# Mutating a minibinder against ribosomal protein uL11

The target is large ribosomal subunit protein uL11 from *Methanosarcina barkeri*.

Target sequence: MTSIVEALVPGGKANPGPPLGPALGPLGVNIKEVVEKINEKTRDYNGMQVPVKVIVDDKKNVEIEVGTPPTASLIMKELGIQKGSGNAGSEVVGNISISQVAKIARMKKEDVLSYDLKATMKEVMGTCVPMGVTVEGVEARDSQKALDQGKFDDLLAGEEW

Starting minibinder: SWEEPIRTIIEFIMFIGYLFRDMIRNIIEKGMSPEEALEDFLEMLEEGREAFAEEFERKVREEIRRRNQ

This is the structural model for those sequences.
Amino acid sequence: MTSIVEALVPGGKANPGPPLGPALGPLGVNIKEVVEKINEKTRDYNGMQVPVKVIVDDKKNVEIEVGTPPTASLIMKELGIQKGSGNAGSEVVGNISISQVAKIARMKKEDVLSYDLKATMKEVMGTCVPMGVTVEGVEARDSQKALDQGKFDDLLAGEEW
Amino acid sequence: SWEEPIRTIIEFIMFIGYLFRDMIRNIIEKGMSPEEALEDFLEMLEEGREAFAEEFERKVREEIRRRNQ
Repeated sequence: MTSIVEALVPGGKANPGPPLGPALGPLGVNIKEVVEKINEKTRDYNGMQVPVKVIVDDKKNVEIEVGTPPTASLIMKELGIQKGSGNAGSEVVGNISISQVAKIARMKKEDVLSYDLKATMKEVMGTCVPMGVTVEGVEARDSQKALDQGKFDDLLAGEEW
Repeated sequence: SWEEPIRTIIEFIMFIGYLFRDMIRNIIEKGMSPEEALEDFLEMLEEGREAFAEEFERKVREEIRRRNQ
């Protein structure tokens, strides 16, 4: 019988107290050891809430599955903003570079069905549209066209997918 | 209702119980010194107390706000 505890934790800083600790205790696992595993696997998401699954089998083996934060959360963290625009058509709340878009795309690689970097970057840019985030100083829809036209190929030439 | 703050208290009591269990297992099953096991217990208790305090205060303030409209 496999037990699963789902939680949203601050990356690298999961807390052993309620609600996580009391959820783990009945499963018979060592709470400190599990929290340490979560923090080790979520270290790269410092400053973000990260979905995790704690999977415990009937032999008390613990496996941690780390979900990728939503694309909007990754954009907000990268730009240091707390939320997107309430009025995306007229309000710009931030500007993201092509390098940052590529960074987020690489973080999403294992969660997306896209076959290449450009397709994943277009998905990130698509999320920027409703958030009121510009890409390289222009509207995200225009940056998607520019990406398809190869306008950023020189900047991406050294990037590995 | 006051059910949410009360549930938070109950969960914290359960957490303390599980920390005692972990301390005993660390000593008996893993051979940890009693001094190290107690330090681990106290560290985990303090971290959990911080989460409890934040969650309990939030739920109490929400109920007070709801009753005061």

All structures and changes in binding described here are computed, not measured.

## 1. K30R

The K30R variant, modelled in complex with the target, seems no different as a binder. Lys30, on the binder's first helix, forms a salt bridge with target Glu33. Arginine keeps that bridge and also rests against target Asn30, to no apparent benefit. The starting design remains the baseline, the best design so far.

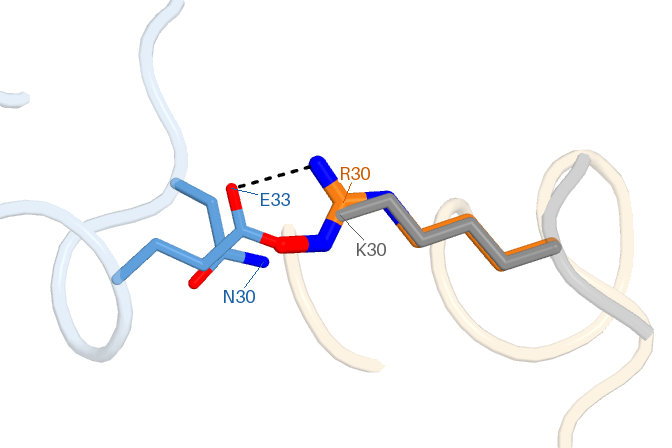
K30R beside target Asn30 and Glu33, with the old side chain gray, the new one orange and the target's residues blue. Throughout, dashed lines are the polar contacts of just the one model drawn; the description keeps to bonds found in a majority of the models.

## 2. M44K

Computed against the baseline, M44K is strongly negative for binding. Met44, on the binder's second helix, packs against target Pro16 and Lys32. The lysine variant cannot be placed on the target with confidence, so its contacts are unknown. Trading a nonpolar side chain for a positive charge beside the target's own lysine is a plausible cause. Met44 stays.

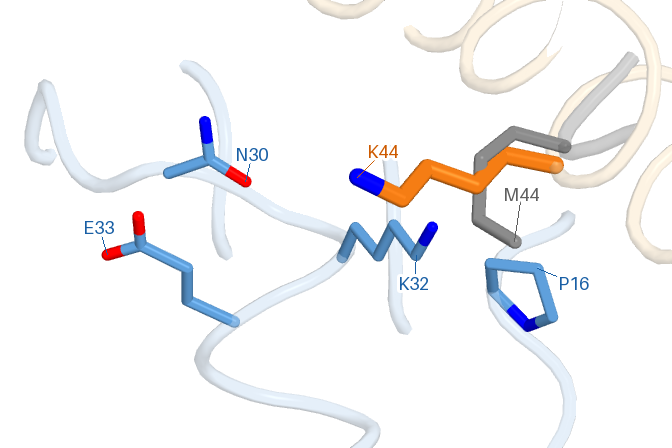
M44K laid onto the earlier design's pose, with target Pro16, Asn30, Lys32 and Glu33.

## 3. E11H/Y18I

Predicted affinity following E11H/Y18I turns out far lower. In the baseline's first helix, Glu11 touches target Pro18 and Pro22, while Tyr18 lies over target Gly25 and Pro26. The variant yields no reliable complex. Isoleucine may be a poor substitute for a flat ring on this glycine and proline surface, but the histidine could also be responsible. Both mutations are dropped.

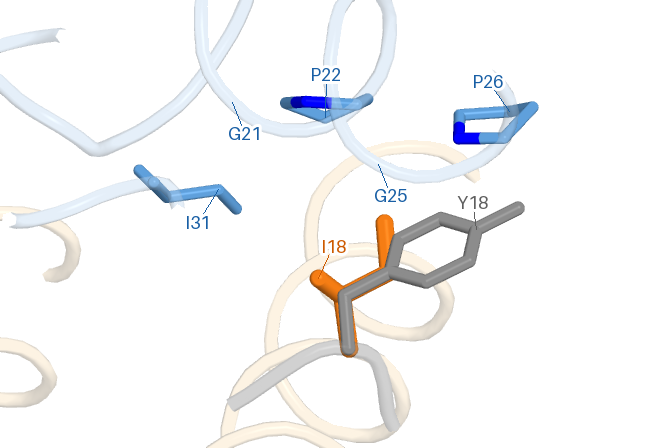
Y18I with target Gly21, Pro22, Gly25, Pro26 and Ile31.

## 4. F15M/E47L

Given F15M/E47L, the variant is expected to surpass the baseline in binding the target. Binder Phe15 contacts target Pro16, Gly17 and Pro22; methionine keeps only Pro16, and nearby binder Leu19 gains contact with target Ile31. On the second helix, Leu47 packs against target Pro16 as Glu47 does, but the backbone hydrogen bond with target Asn15 is gone.

A flexible methionine and an uncharged leucine may suit this nonpolar patch, though their contributions cannot be separated here. This variant becomes the baseline.

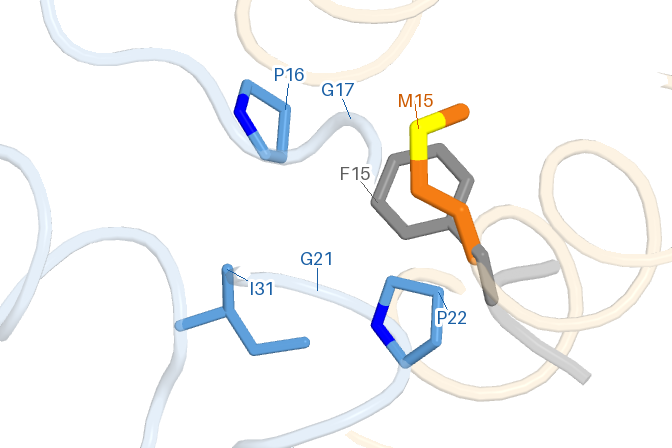
F15M with target Pro16, Gly17, Gly21, Pro22 and Ile31.

## 5. E3A/R25I

Here E3A/R25I lowers predicted binding. Binder position 3 has no lasting contact with the target as either residue. Arg25, on the first helix, hydrogen-bonds to the backbone of target Gly28, although it also sits near the like charge of target Lys60. Isoleucine removes both the bond and the possible repulsion, and the bond appears to matter more. The baseline stands.

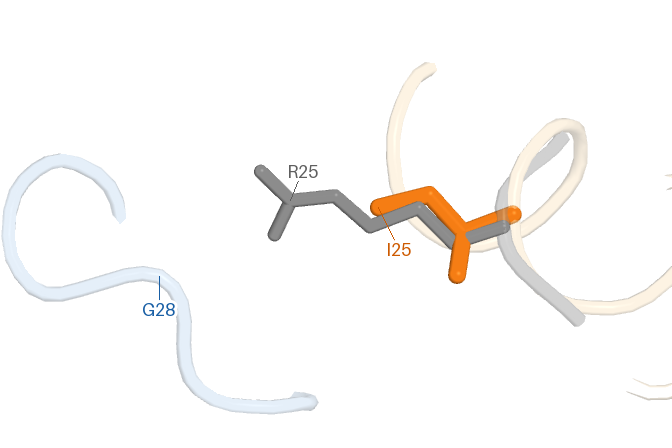
R25I beside target Gly28.

## 6. R25G

Modelled with the target, the R25G variant is seemingly a weaker binder. Glycine, like isoleucine, cannot supply the hydrogen bond to target Gly28, and this time no second mutation clouds the result. Glycine may also loosen the helix, but the lost bond is the explanation that fits both variants. Arg25 is retained.

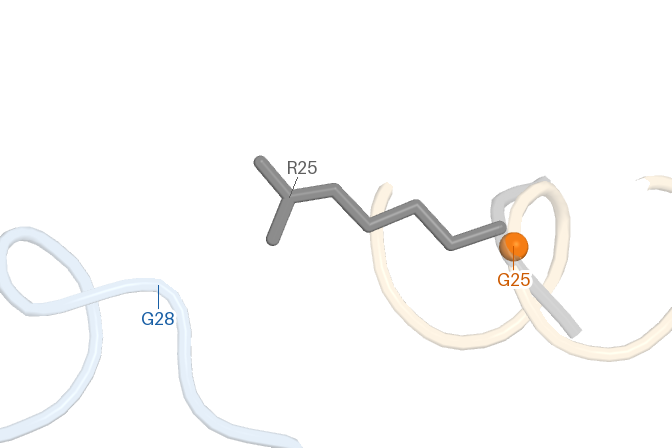
R25G beside target Gly28.

## 7. L19Y

For L19Y, the computed effect on binding is negative. Leu19, on the first helix, packs against target Ile31. Tyrosine keeps that contact and reaches target Pro16, hydrogen-bonding to its backbone. Its neighbors shift, however: binder Met15 leaves target Pro16 for Gly17, Pro18 and Gly21, binder Glu11 loses target Pro18, and binder Arg21 stops packing against target Gly25.

The larger ring probably disturbs the fit by more than its new bond repays. Leu19 stays.

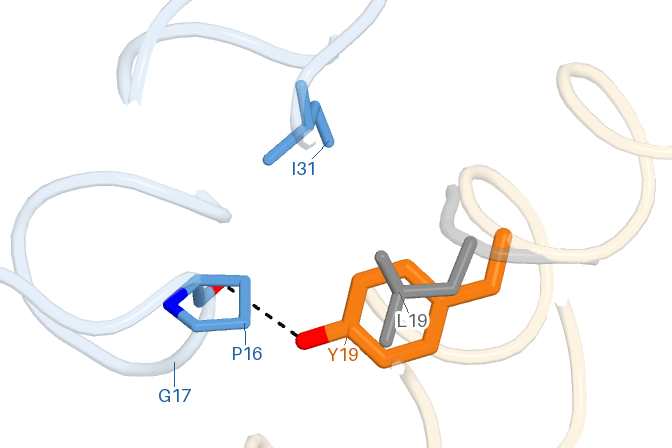
L19Y with target Pro16, Gly17 and Ile31.

## 8. R21D

Affinity after R21D is predicted to be lower. Arg21, on the first helix, lies against target Gly25 and hydrogen-bonds to its backbone. Aspartate is short, cannot donate that bond and makes no steady contact.

Binder Met15, Tyr18 and Leu19 pick up contacts, but the links from binder Asn26, Lys30 and Met44 to target Asn30, Glu33 and Pro16, respectively, disappear. Arg21 may therefore help position the whole binder, and it is kept.

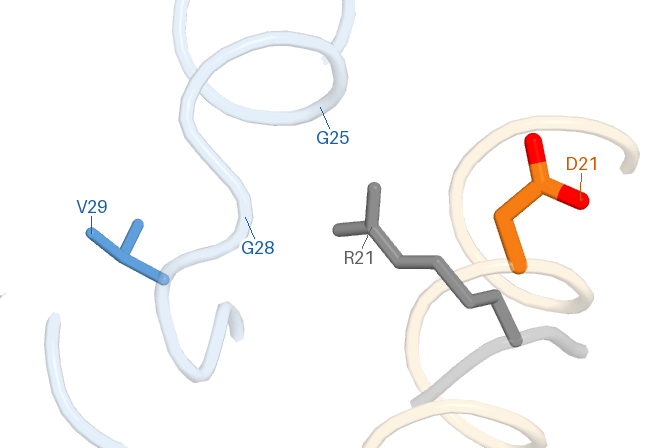
R21D with target Gly25, Gly28 and Val29.

## 9. L38R/F52Y

With L38R/F52Y, the variant is expected to bind better than the baseline. Both positions lie on the second helix, and neither Leu38 nor Arg38 engages the target. Phe52 has no steady contact either, whereas Tyr52 settles against target Gly17, Pro18 and Pro22. Binder Glu11 gives up target Pro18, and binder Arg21 moves its packing from target Gly25 to Gly28.

Aromatic rings pack well against prolines, so tyrosine is the likelier contributor, although neither mutation is tested alone. Both enter the baseline.

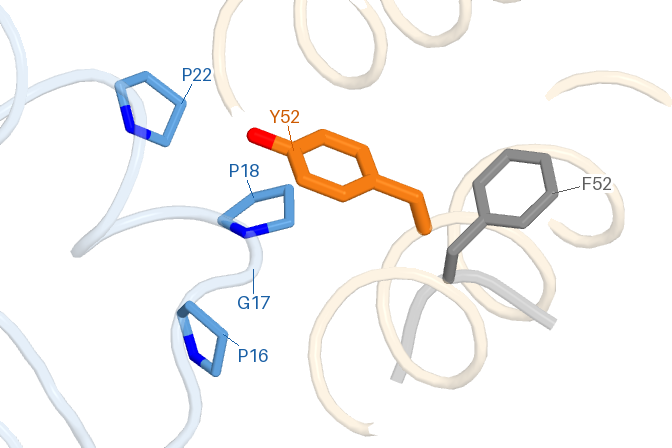
F52Y with target Pro16, Gly17, Pro18 and Pro22.

## 10. E11A/K30R

E11A/K30R keeps predicted binding about steady. Binder Glu11 now touches only target Pro22, which alanine merely grazes. Binder Arg30 again preserves the salt bridge to target Glu33 and adds contact with target Asn30. Since K30R alone was neutral earlier, Glu11 probably contributes little. Neither mutation is carried forward.

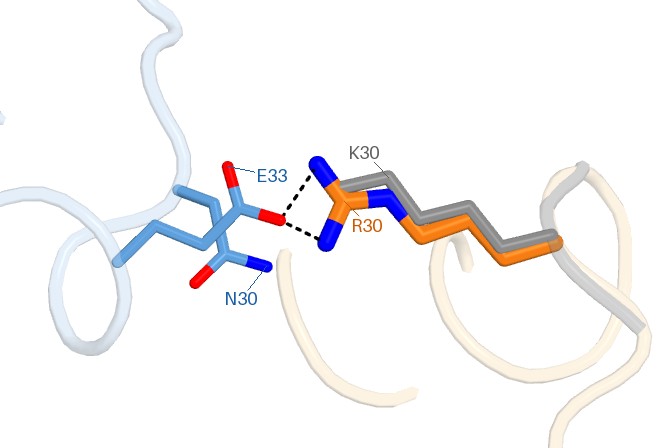
K30R with target Asn30 and Glu33.

## 11. G48A

In the modelled complex, the G48A variant appears to be a stronger binder. Gly48, on the second helix, only brushes target Pro16 and Gly17, and alanine only brushes Pro16. The larger changes are nearby: binder Met15 moves from target Pro16 to Gly21 and Ile31, and binder Met44 gains target Ile31 while binder Tyr18 loses it.

Alanine favors helices more than glycine does, so it may steady the helix and let its neighbors repack. This is the new baseline.

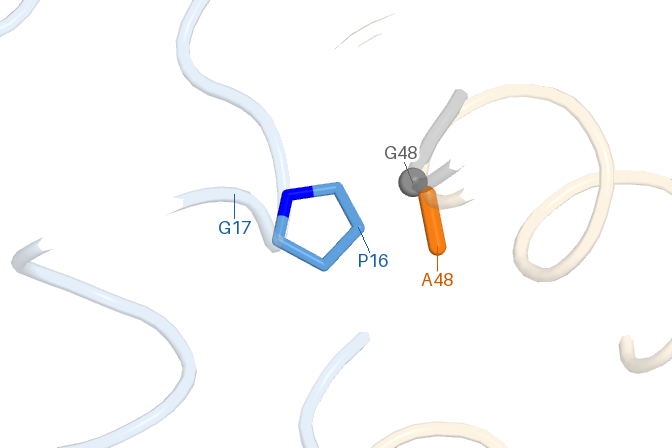
G48A with target Pro16 and Gly17.

## 12. M15F

Computed against this baseline, M15F is unfavorable for binding. The restored phenylalanine keeps methionine's contacts with target Gly21 and Ile31 and adds Pro16. However, binder Leu19 loses target Ile31, and binder Tyr52 loses the hydrogen bond it now makes to the backbone of target Pro16.

The rigid ring seems to crowd its neighbors, which suggests that methionine also helped in variant 4. Met15 remains.

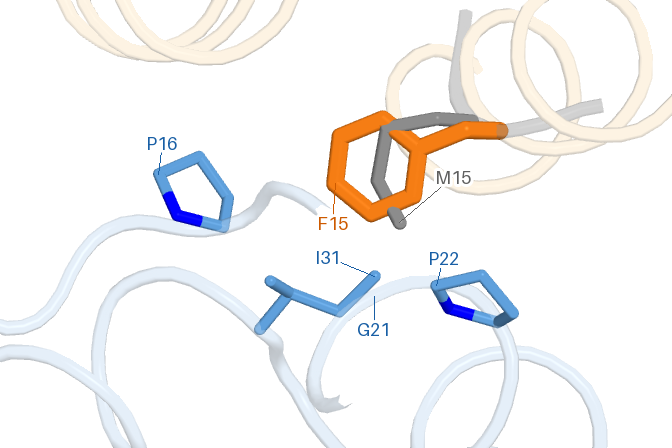
M15F with target Pro16, Gly21, Pro22 and Ile31.

## 13. E11D/Y18F

Predicted affinity following E11D/Y18F is essentially unchanged. Binder Asp11 still touches target Pro22, and binder Phe18 covers target Gly25 and Pro26 as tyrosine does. Binder Ala48 also makes firmer contact with target Pro16. The ring at position 18 therefore seems to matter more than its hydroxyl. The baseline is left as it is.

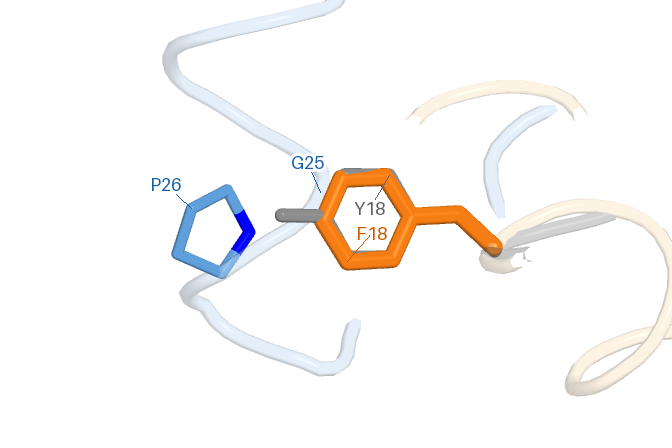
Y18F with target Gly25 and Pro26.

## 14. R25N/Y52I

Given R25N/Y52I, the variant is expected to fall far short of the baseline in binding. Binder Asn25 does not reach target Gly28. Binder Tyr52 spans target Pro16, Gly17, Pro18 and Pro22 and bonds to the Pro16 backbone, but isoleucine retains only the Pro18 contact.

Binder Arg21 and Glu55 lose their packing against target Gly28 and Pro18, respectively, and new contacts from binder Met15 and Ala48 apparently do not compensate. Both mutations probably cost something, and neither is kept.

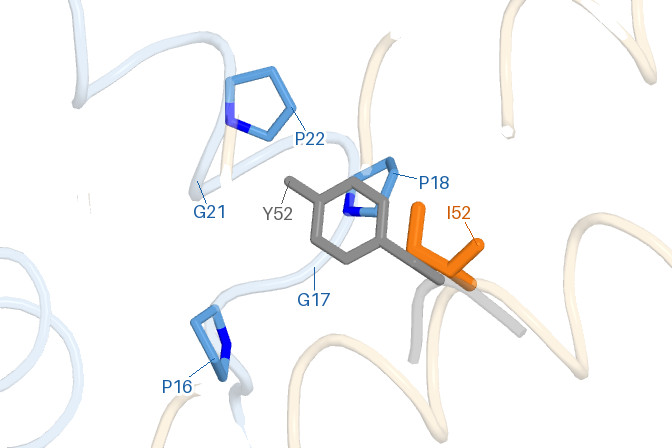
Y52I with target Pro16, Gly17, Pro18, Gly21 and Pro22.

## 15. A51L/Y52R

Here A51L/Y52R sharply lowers predicted binding. Binder Ala51 lightly touches target Asn15 and Gly17, next to where binder Tyr52 covers the proline-rich loop. No trustworthy arrangement emerges for the variant. Leucine may be too bulky so close to the loop, and arginine puts a flexible, charged chain in place of the ring. Either could explain the result, and both are discarded.

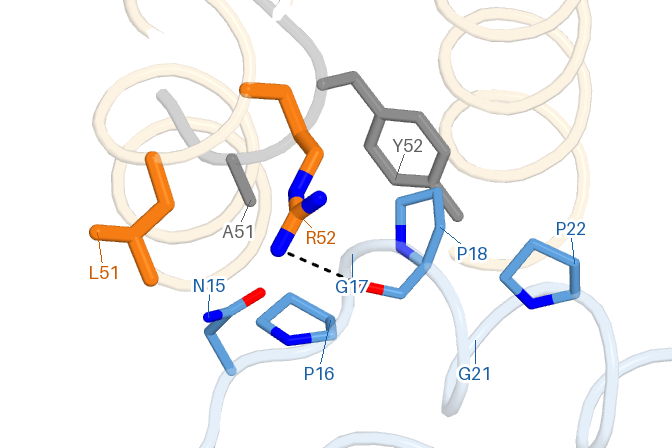
A51L/Y52R with target Asn15, Pro16, Gly17, Pro18, Gly21 and Pro22.

## 16. E11M/R21V

The E11M/R21V variant, modelled on the target, looks like a weaker binder. Binder Met11 adds target Pro18 to the existing Pro22 contact, and binder Met15 and Ala48 gain packing against target Pro16. Binder Val21, however, loses arginine's hydrogen bond to target Gly25 and its contact with Gly28. As with R21D, the missing arginine is the likely cause, though Met11 is not tested separately. The baseline holds.

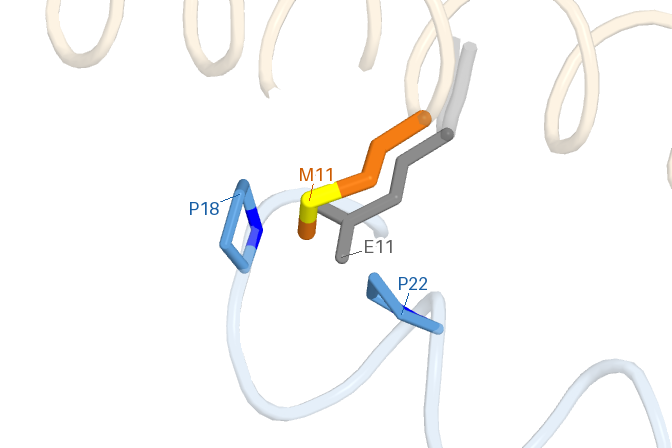
E11M with target Pro18 and Pro22.

## The final design and what the target wants

The best design is variant 11, which carries F15M/L38R/E47L/G48A/F52Y. It has a confidently modelled interface and is predicted to bind far better than the starting design.

Final sequence: SWEEPIRTIIEFIMMIGYLFRDMIRNIIEKGMSPEEAREDFLEMLELAREAYAEEFERKVREEIRRRNQ

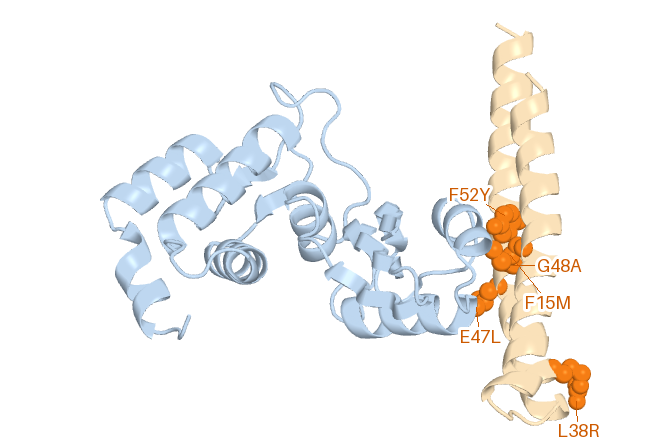
The whole final complex, with the target pale blue, the binder pale orange and the side chains that differ from the start as orange spheres.

The predictions favor closely fitted, largely nonpolar side chains over the target's prolines, glycines and Ile31. On the binder, that means flexible Met15, modestly sized Leu19, uncharged Met44 and a small, helix-favoring Ala48. The best models also have Leu47 against target Pro16, tyrosine at binder position 52 across the target's Pro16 to Pro18 loop, and an aromatic ring at binder position 18 over target Gly25 and Pro26.

Around this patch, they favor long hydrogen-bond donors at binder positions 21 and 25, where arginines reach the backbone of target Gly25 and Gly28. Lysine or arginine serves at binder position 30, opposite target Glu33. Binder Asp22 and Asn26 meet target Asn30, and binder Asp40 and Glu43 pair with target Lys32, although these positions are not varied. Binder position 11 appears to tolerate smaller residues.

The predictions argue against aromatic bulk at binder positions 15 and 19, a positive charge at 44, and shorter replacements for Arg21 or Arg25. Removing the ring at 18 or 52 also looks costly, though that evidence comes only from paired mutations.